# Nanobody design review: an SRPBCC family protein from Chloroflexota

The nanobody covers a patch of the target made of one face of a helix, the neighboring strands and their loops. The target is an SRPBCC family protein from Chloroflexota, and this surface mixes aromatic and aliphatic side chains with a lysine and several acidic residues.

Target sequence: MPYTVEVTKTFNYPYIDVYKSLYLSVEAMKGKILVHDPDNQRFEAQMDKKLYGKYLGDRSRLEISFDTESEEQTALLITAYPVNPIGQKLMFGARKGVIPRVLEALQTEMESRLEKE

Starting nanobody: QVQLVESGGGLVQAGGSLRLSCAASRRNSRTFYMAWFRQAPGKEREFVAKIYDIGDTTTYGDSVKGRFTISRDKGKNTVYLQMDSLKPEDTAVYYCAAIEIYGGSGGNRPKIYWGQGTQVTVSS

Predicted complex (target, then binder):
């Protein structure tokens, strides 16, 4: 029943580069960073109900941990779910398609920044 | 490798202020945070403050909270430690550090680059 999405996204870049790219990408998407803890490989953000100025649906909570498979490869382990305006997980009535679009945009933002480096 | 050069140490009376600077030879894209540590004679090196390379999050050791402020100048690759309300107990060699965190099987792999240190002496 839950709208929770669990995905792994792999980038062929060192952990430090991937973490910084994630941080900047979330900011660019107007996300609110809730946990910024690179020492413990944890990152959490609440993404806005709009994406690039267009209404998308419910706000999304992203909970991200990292798997550093090598010095040159980093995987994001992402748990994403819709939340209401006060940040509580929605168990009912969430719009479909919001989370996949948020995650797709995030990957595009991160890849763009990593490629420029 | 990044090279770190501290400056601004010296002799100051209790209650006074001092500002330490740490210049990095370049901004290292792999640096997660820069930090200040200190070591008094006969004691172990003690964490003082850190500032993440991205974001503006800072963390302080309990003994300096409210008195010390870490900051940085992004354009100059320089980190500062503003030390106010100094006490004789703050007397130590102060070290700048740059911490890189590398990923690998089994988790984080920190590498620490140290400066040579600058002496701070607080007289009563």
């Amino acid at each position: 029943m839950p709208y929770t999405v669990e995905v792994t996204k792999t980038f062929n870049y060192p952990y430090i580069d991937v973490y910084k790219s994630l941080y900047l990408s979330v900011e660019a998407m107007k996300g609110k960073i809730l946990v910024h803890d690179p020492d413990n490989q944890r990152f959490e953000a609440q993404m806005d109900k709009k994406l690039y100025g267009k209404y998308l649906g419910d706000r999304s909570r992203l909970e991200i941990s990292f798997d550093t498979e090598s010095e040159e490869q980093t995987a994001l382990l992402i748990t994403a779910y819709p939340v209401n305006p006060i940040g509580q997980k929605l168990m009912f009535g969430a719009r479909k398609g919001v989370i996949p679009r948020v995650l797709e945009a995030l990957q595009t933002e991160m890849e763009s920044r990593l490629e420029k480096e | 490798q990044v090279q770190l050069v501290e400056s601004g140490g010296g002799l100051v009376q209790a209650g006074g202020s001092l500002r330490l600077s740490c210049a990095a030879s370049r901004r290292n894209s792999r640096t997660f945070y820069m930090a200040w540590f200190r070591q008094a004679p006969g004691k172990e090196r003690e964490f003082v403050a850190k500032i993440y390379d991205i974001g503006d999050t800072t963390t302080y050791g309990d003994s300096v909270k409210g008195r010390f402020t870490i900051s940085r100048d992004k354009g100059k690759n320089t980190v500062y430690l503003q030390m106010d309300s100094l006490k004789p107990e703050d007397t130590a060699v102060y070290y700048c550090a740059a911490i890189e965190i590398y990923g690998g099987s089994g988790g984080n792999r920190p590498k620490i680059y140290w400066g040579q240190g600058t002496q701070v002496t607080v007289s009563s």

All structures and outcomes here are computed predictions, with no affinity measurements behind them. Residues are numbered sequentially along each chain, not by an antibody scheme, and every mutation is in the binder.

## Design 1: N108V

N108V ranks about the same as the start. In CDR3, Asn108 hydrogen-bonds to target Gln41 and the backbone of target Asp39, whereas valine rests against target Tyr15 and Gln41. The nonpolar contact may roughly repay the lost bonds. The start remains the running best.

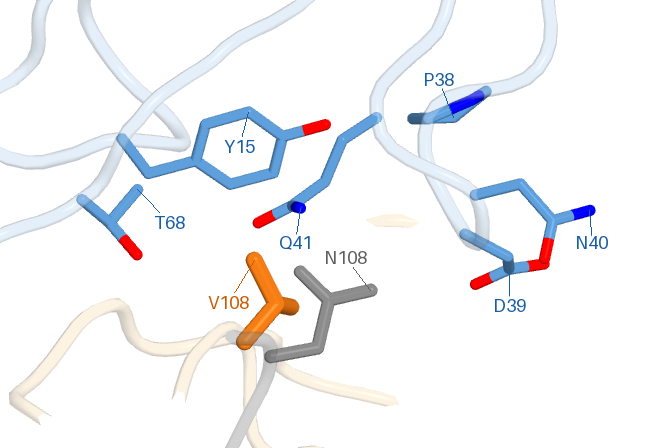
N108V is shown with the old side chain in gray, the new one in orange and target residues, including Tyr15, Asp39 and Gln41, in blue. Only one of the repeated predictions is pictured each time, with dashes for its possible hydrogen bonds; the discussion ignores those that don't recur across predictions.

## Design 2: I54Y/S105H

I54Y/S105H is predicted to weaken binding and is dropped. Ile54 in CDR2 lies against target Lys20, Tyr23 and Leu24 and makes a backbone hydrogen bond to target His36, while Ser105 in CDR3 only grazes target Thr68 and Glu69. The mutant cannot be placed reliably. Tyrosine may be too bulky beside the helix, but the two mutations' effects cannot be separated.

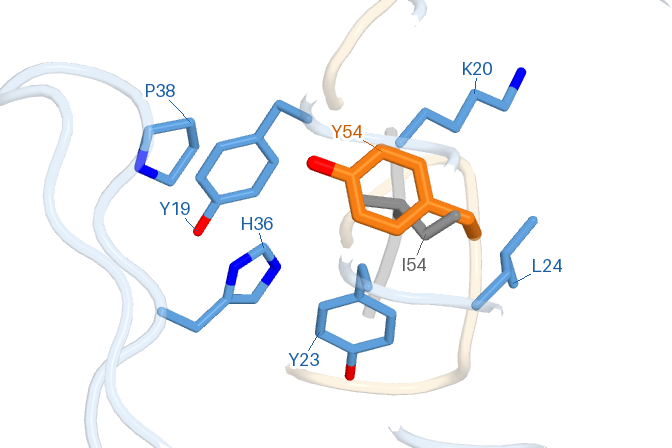
I54Y is shown with target Lys20, Tyr23, Leu24 and His36.

## Design 3: F32Y

F32Y leaves the ranking essentially unchanged and is not kept. Phe32 in CDR1 contacts target Tyr15, Ile16, Tyr19, Lys20 and Pro38. Tyrosine retains Ile16 and Pro38 and hydrogen-bonds to the side chain and backbone of target Asp39. Other contacts shift, perhaps cancelling out: binder Tyr52 gains packing against Asp39, for example, while binder Ile101 loses it.

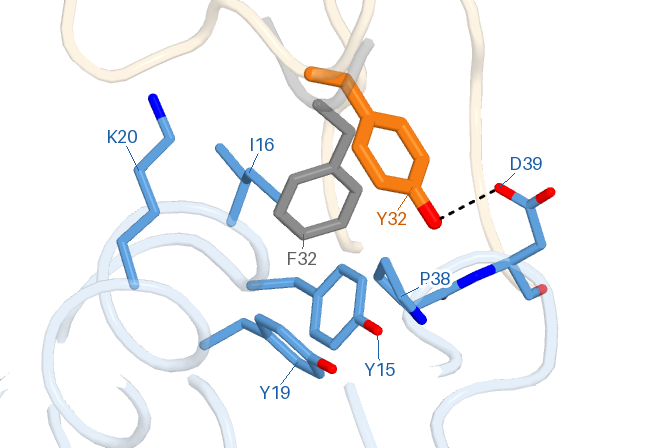
F32Y appears among target Tyr15, Ile16, Pro38 and Asp39.

## Design 4: R30F

The calculation disfavors R30F. Arg30 in CDR1 leans on target Ile16, and the phenylalanine variant has no dependable modelled position, so its contacts cannot explain the loss. Arginine stays.

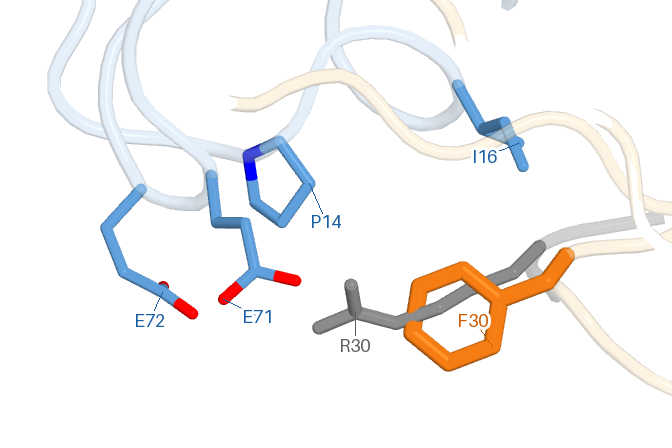
R30F is shown near target Pro14, Ile16, Glu71 and Glu72.

## Design 5: Y33N

Y33N ranks worse and is set aside. Tyr33 in CDR1 makes only marginal contact with target Asp39, and the mutant's placement is uncertain. The ring may support the binder's own loops in a way that asparagine cannot.

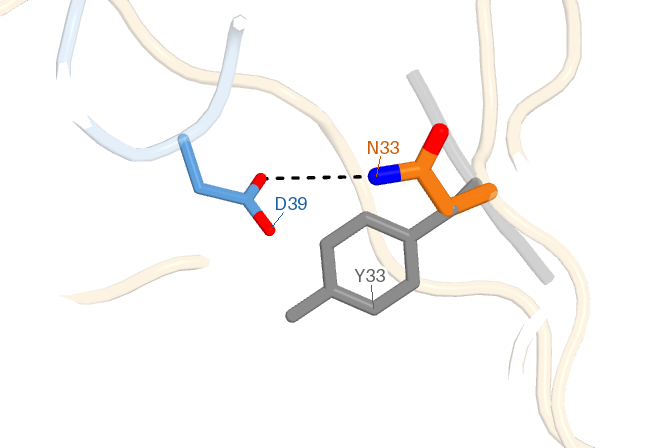
Y33N is shown beside target Asp39.

## Design 6: F32T

With F32T, the nanobody is expected to be a stronger binder, and it becomes the running best. Threonine keeps the contacts with target Ile16 and Pro38 but gives up those with Tyr15, Tyr19 and Lys20. Since phenylalanine and tyrosine rank alike, a smaller side chain may let CDR1 settle more comfortably than either ring does.

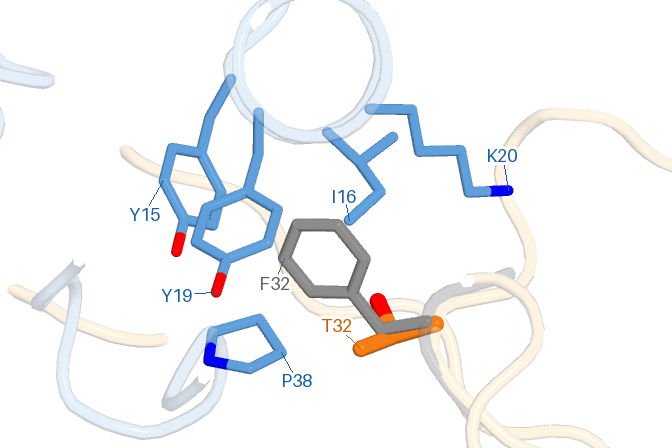
F32T appears with target Tyr15, Ile16, Tyr19, Lys20 and Pro38.

## Design 7: Y52Q

Y52Q ranks level with the running best and is not adopted. Tyr52 in CDR2 touches target Pro38 and hydrogen-bonds to target Asp39. Glutamine keeps only the proline contact, which suggests that the hydrogen bond is dispensable.

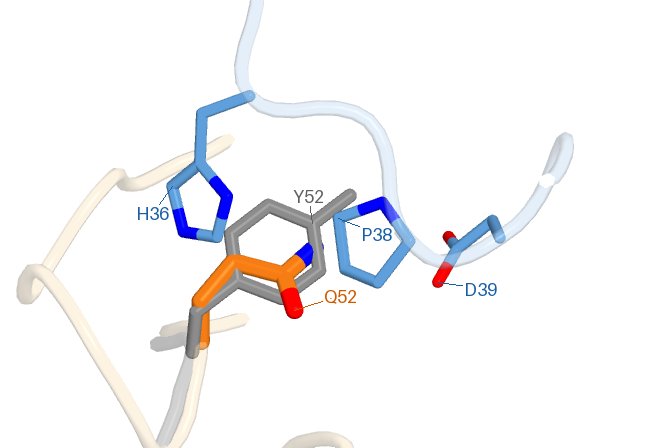
Y52Q is shown with target His36, Pro38 and Asp39.

## Design 8: P110S

P110S is favored by the calculation and joins F32T in the running best. Neither proline nor serine at this CDR3 position has lasting contact with the target, so the contacts offer no explanation. Releasing proline's backbone constraint might help the neighboring residues find their places.

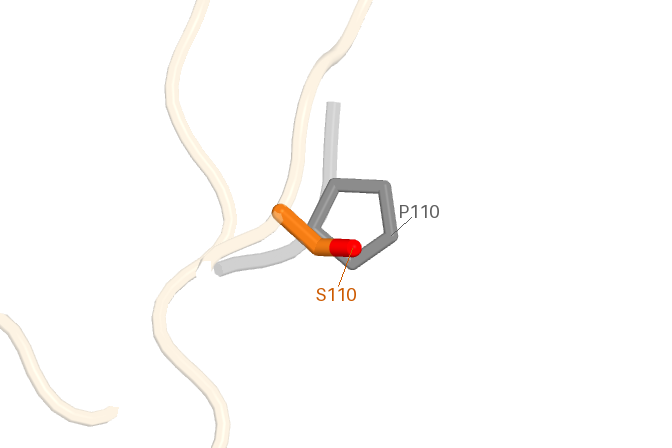
P110S is shown with no target residue close enough to draw.

## Design 9: S29R/N108Y

S29R/N108Y is predicted to strengthen binding, and both mutations are carried forward. Arg29 in CDR1 preserves serine's backbone hydrogen bond to target Lys20 and adds a salt bridge to target Glu117. In CDR3, Tyr108 gives up asparagine's hydrogen bond to target Gln41 and spreads across target Tyr15, Gln41 and Thr68. The charge pair, the broader packing or both could account for the gain.

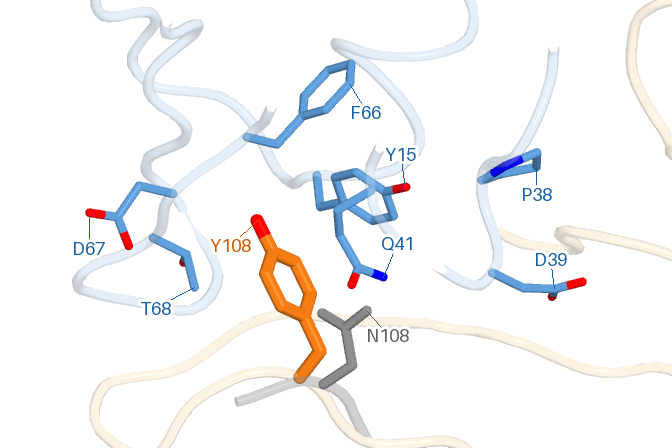
N108Y is shown with target residues including Tyr15, Gln41 and Thr68.

## Design 10: Y33K

Y33K ranks far worse and is discarded. Lysine turns a glancing contact with target Asp39 into a salt bridge, and binder Arg30 gains another with target Glu71, but binder Thr32 loses target Pro38. Together with Y33N, this suggests that the tyrosine has a shaping role that added charge pairs cannot replace.

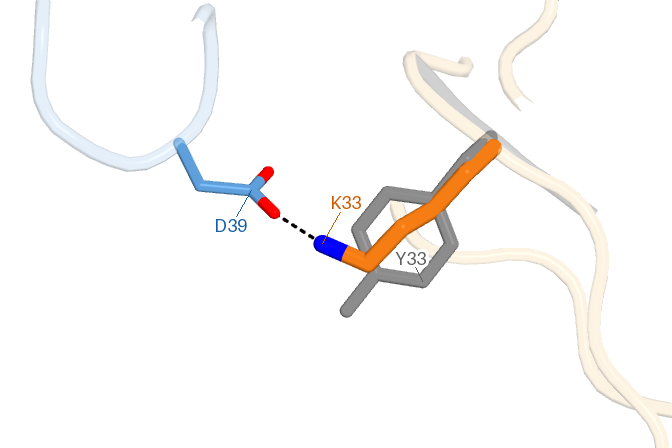
Y33K is shown beside target Asp39.

## Design 11: Y52Q

On the updated running best, Y52Q again makes little difference to the ranking and is not kept. Glutamine holds target Pro38 but loses both the packing and the hydrogen bond with target Asp39. Binder Tyr33 now rests against that aspartate, possibly compensating.

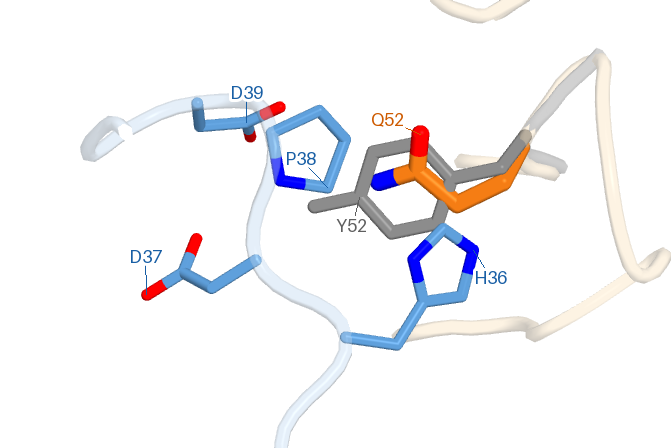
Y52Q appears alongside target His36, Asp37, Pro38 and Asp39.

## Design 12: R30Y

R30Y is expected to give a weaker binder, so arginine stays. In the running best, Arg30 lies against target Ile16 and Asp17 and forms a salt bridge with the latter. Tyrosine merely brushes target Pro14, Ile16 and Glu72. Target Lys20 also loses its hydrogen bond to the backbone of binder Arg29 and its packing with binder Asp53, so the hold on the helix appears to loosen.

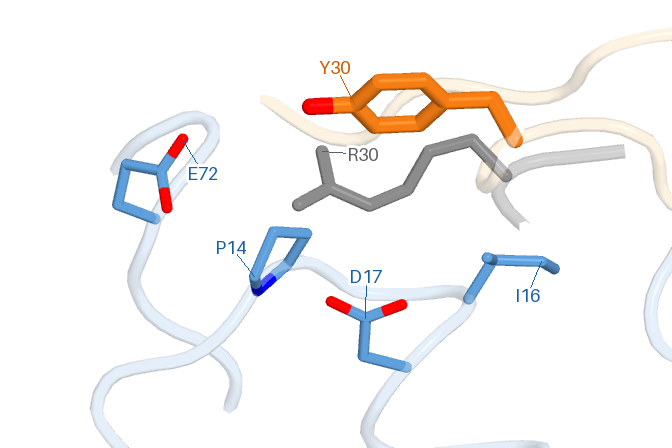
R30Y is shown with target Pro14, Ile16, Asp17 and Glu72.

## Design 13: Y52Q/I101L

The calculation strongly disfavors Y52Q/I101L, and neither mutation is kept. Gln52 again retains only target Pro38. Ile101 in CDR3 sits against target Tyr15 and Asp39, whereas leucine scarcely reaches target Ile16, Pro38 and Asp39; binder Tyr102 also loses target Glu71. Because Y52Q alone is neutral on this background, the loss points to I101L, alone or in combination. Isoleucine's branching may fit this spot better.

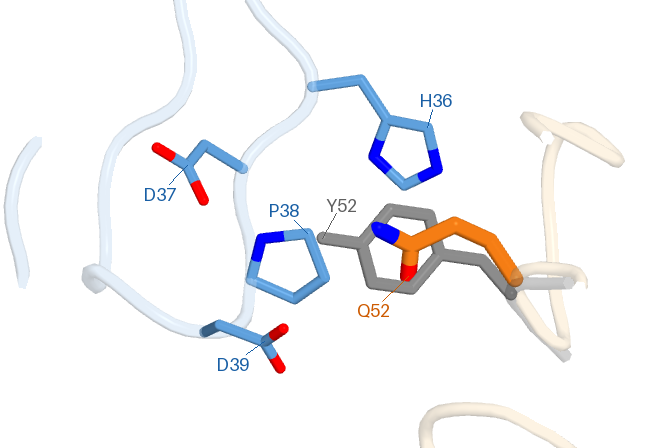
Y52Q is shown near target His36, Asp37, Pro38 and Asp39.

## Design 14: R30Y/G103R

R30Y/G103R ranks far worse, leaving the running best in place. Tyr30 contacts target Ile16 but lacks the salt bridge to target Asp17. In CDR3, Arg103 replaces a lightly touching glycine, lying against target Thr68 and hydrogen-bonding to its backbone. Meanwhile, binder Tyr108 loses Thr68 and binder Tyr102 loses target Glu71. The drop exceeds that of R30Y alone, suggesting that the new arginine displaces useful neighbors.

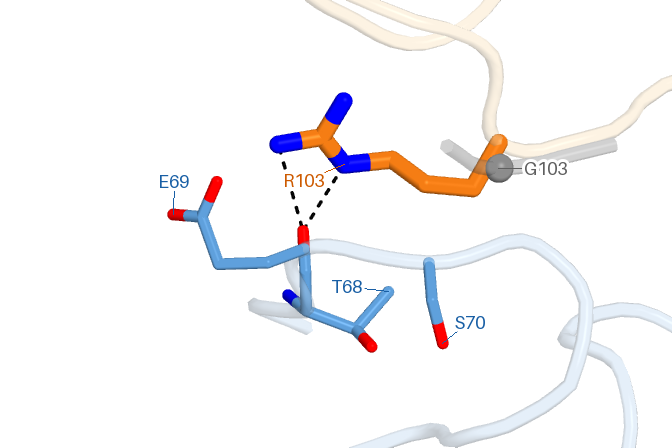
G103R appears beside target Thr68, Glu69 and Ser70.

## Design 15: Y52F

Y52F is predicted to weaken binding greatly and is dropped. Without the hydroxyl, the ring leaves target Asp39 and lies among target Tyr19, Tyr23, His36 and Pro38. Binder Tyr33 picks up Asp39, but binder Arg29, Arg30 and Ile54 lose their links to target Glu117, Ile16 and His36, respectively. Glutamine gives up the same Asp39 hydrogen bond without penalty, so the likelier cause is a nonpolar ring drawing the interface into a different arrangement.

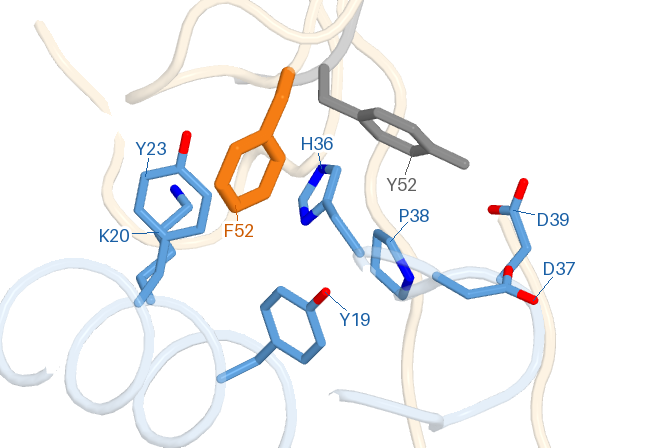
Y52F is shown with target Tyr19, Tyr23, His36, Pro38 and Asp39.

## Design 16: R109P

A much weaker binder is expected from R109P, which is not kept. Arg109 in CDR3 forms a salt bridge with target Glu71, while proline makes no persistent contact. Binder Tyr108 also comes away from target Tyr15, Gln41 and Thr68, so the cost probably reflects both the missing charge and an altered loop.

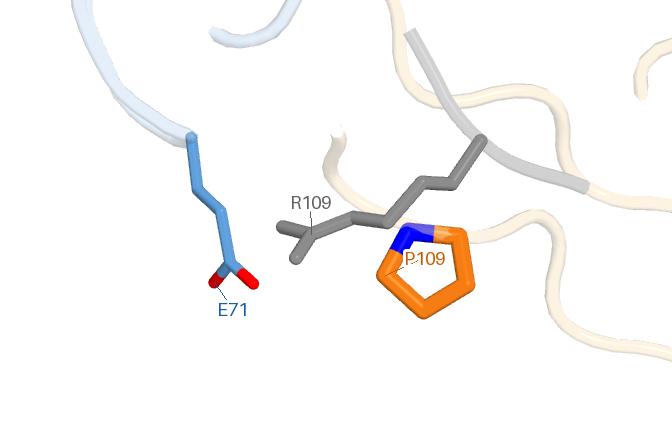
R109P is shown with target Glu71.

## The resulting nanobody

The overall best is design 9, carrying S29R/F32T/N108Y/P110S. It ranks far better than the start, and its interface is predicted with moderate confidence.

Final sequence: QVQLVESGGGLVQAGGSLRLSCAASRRNRRTTYMAWFRQAPGKEREFVAKIYDIGDTTTYGDSVKGRFTISRDKGKNTVYLQMDSLKPEDTAVYYCAAIEIYGGSGGYRSKIYWGQGTQVTVSS

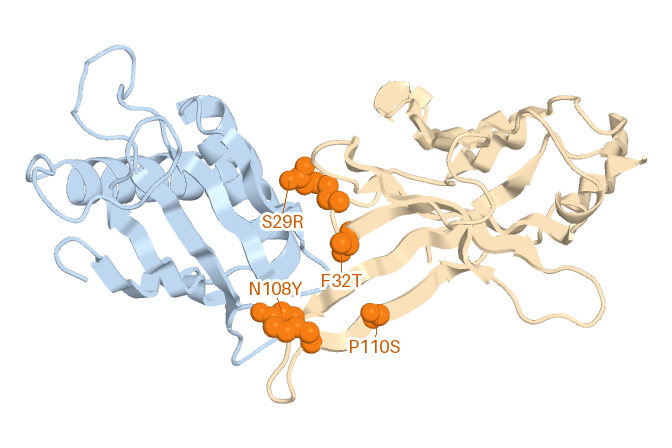
The whole complex shows the target in pale blue and the binder in pale orange, with the S29R/F32T/N108Y/P110S side chains as orange spheres.

## What this target wants from a binder

Along the target helix, the predictions favor a small threonine over an aromatic ring at binder position 32, and arginine at 30 against target Ile16 and Asp17. Target Lys20 is held by binder Asp53, Ile54 and the backbones of Arg29 and Thr31. Binder Arg29, Lys50 and Arg109 pair with target Glu117, Asp39 and Glu71, respectively, although Lys50, like Asp53 and Thr31, is never varied.

Around target Tyr15 and the loop bearing Pro38 and Asp39, the favored binder has isoleucine at 101, tyrosine at 33 and 108, and tyrosine or glutamine at 52. The gain with Tyr108 is seen only together with Arg29. Away from direct contact, serine is preferred to proline at 110.

The predictions argue against aromatics at 30, asparagine or lysine at 33, phenylalanine at 52 and proline at 109. Paired mutations also cast doubt on Leu101, Arg103 and I54Y/S105H. On this surface, a new salt bridge or hydrogen bond is not enough to improve the ranking, so each should be weighed against the contacts lost around it.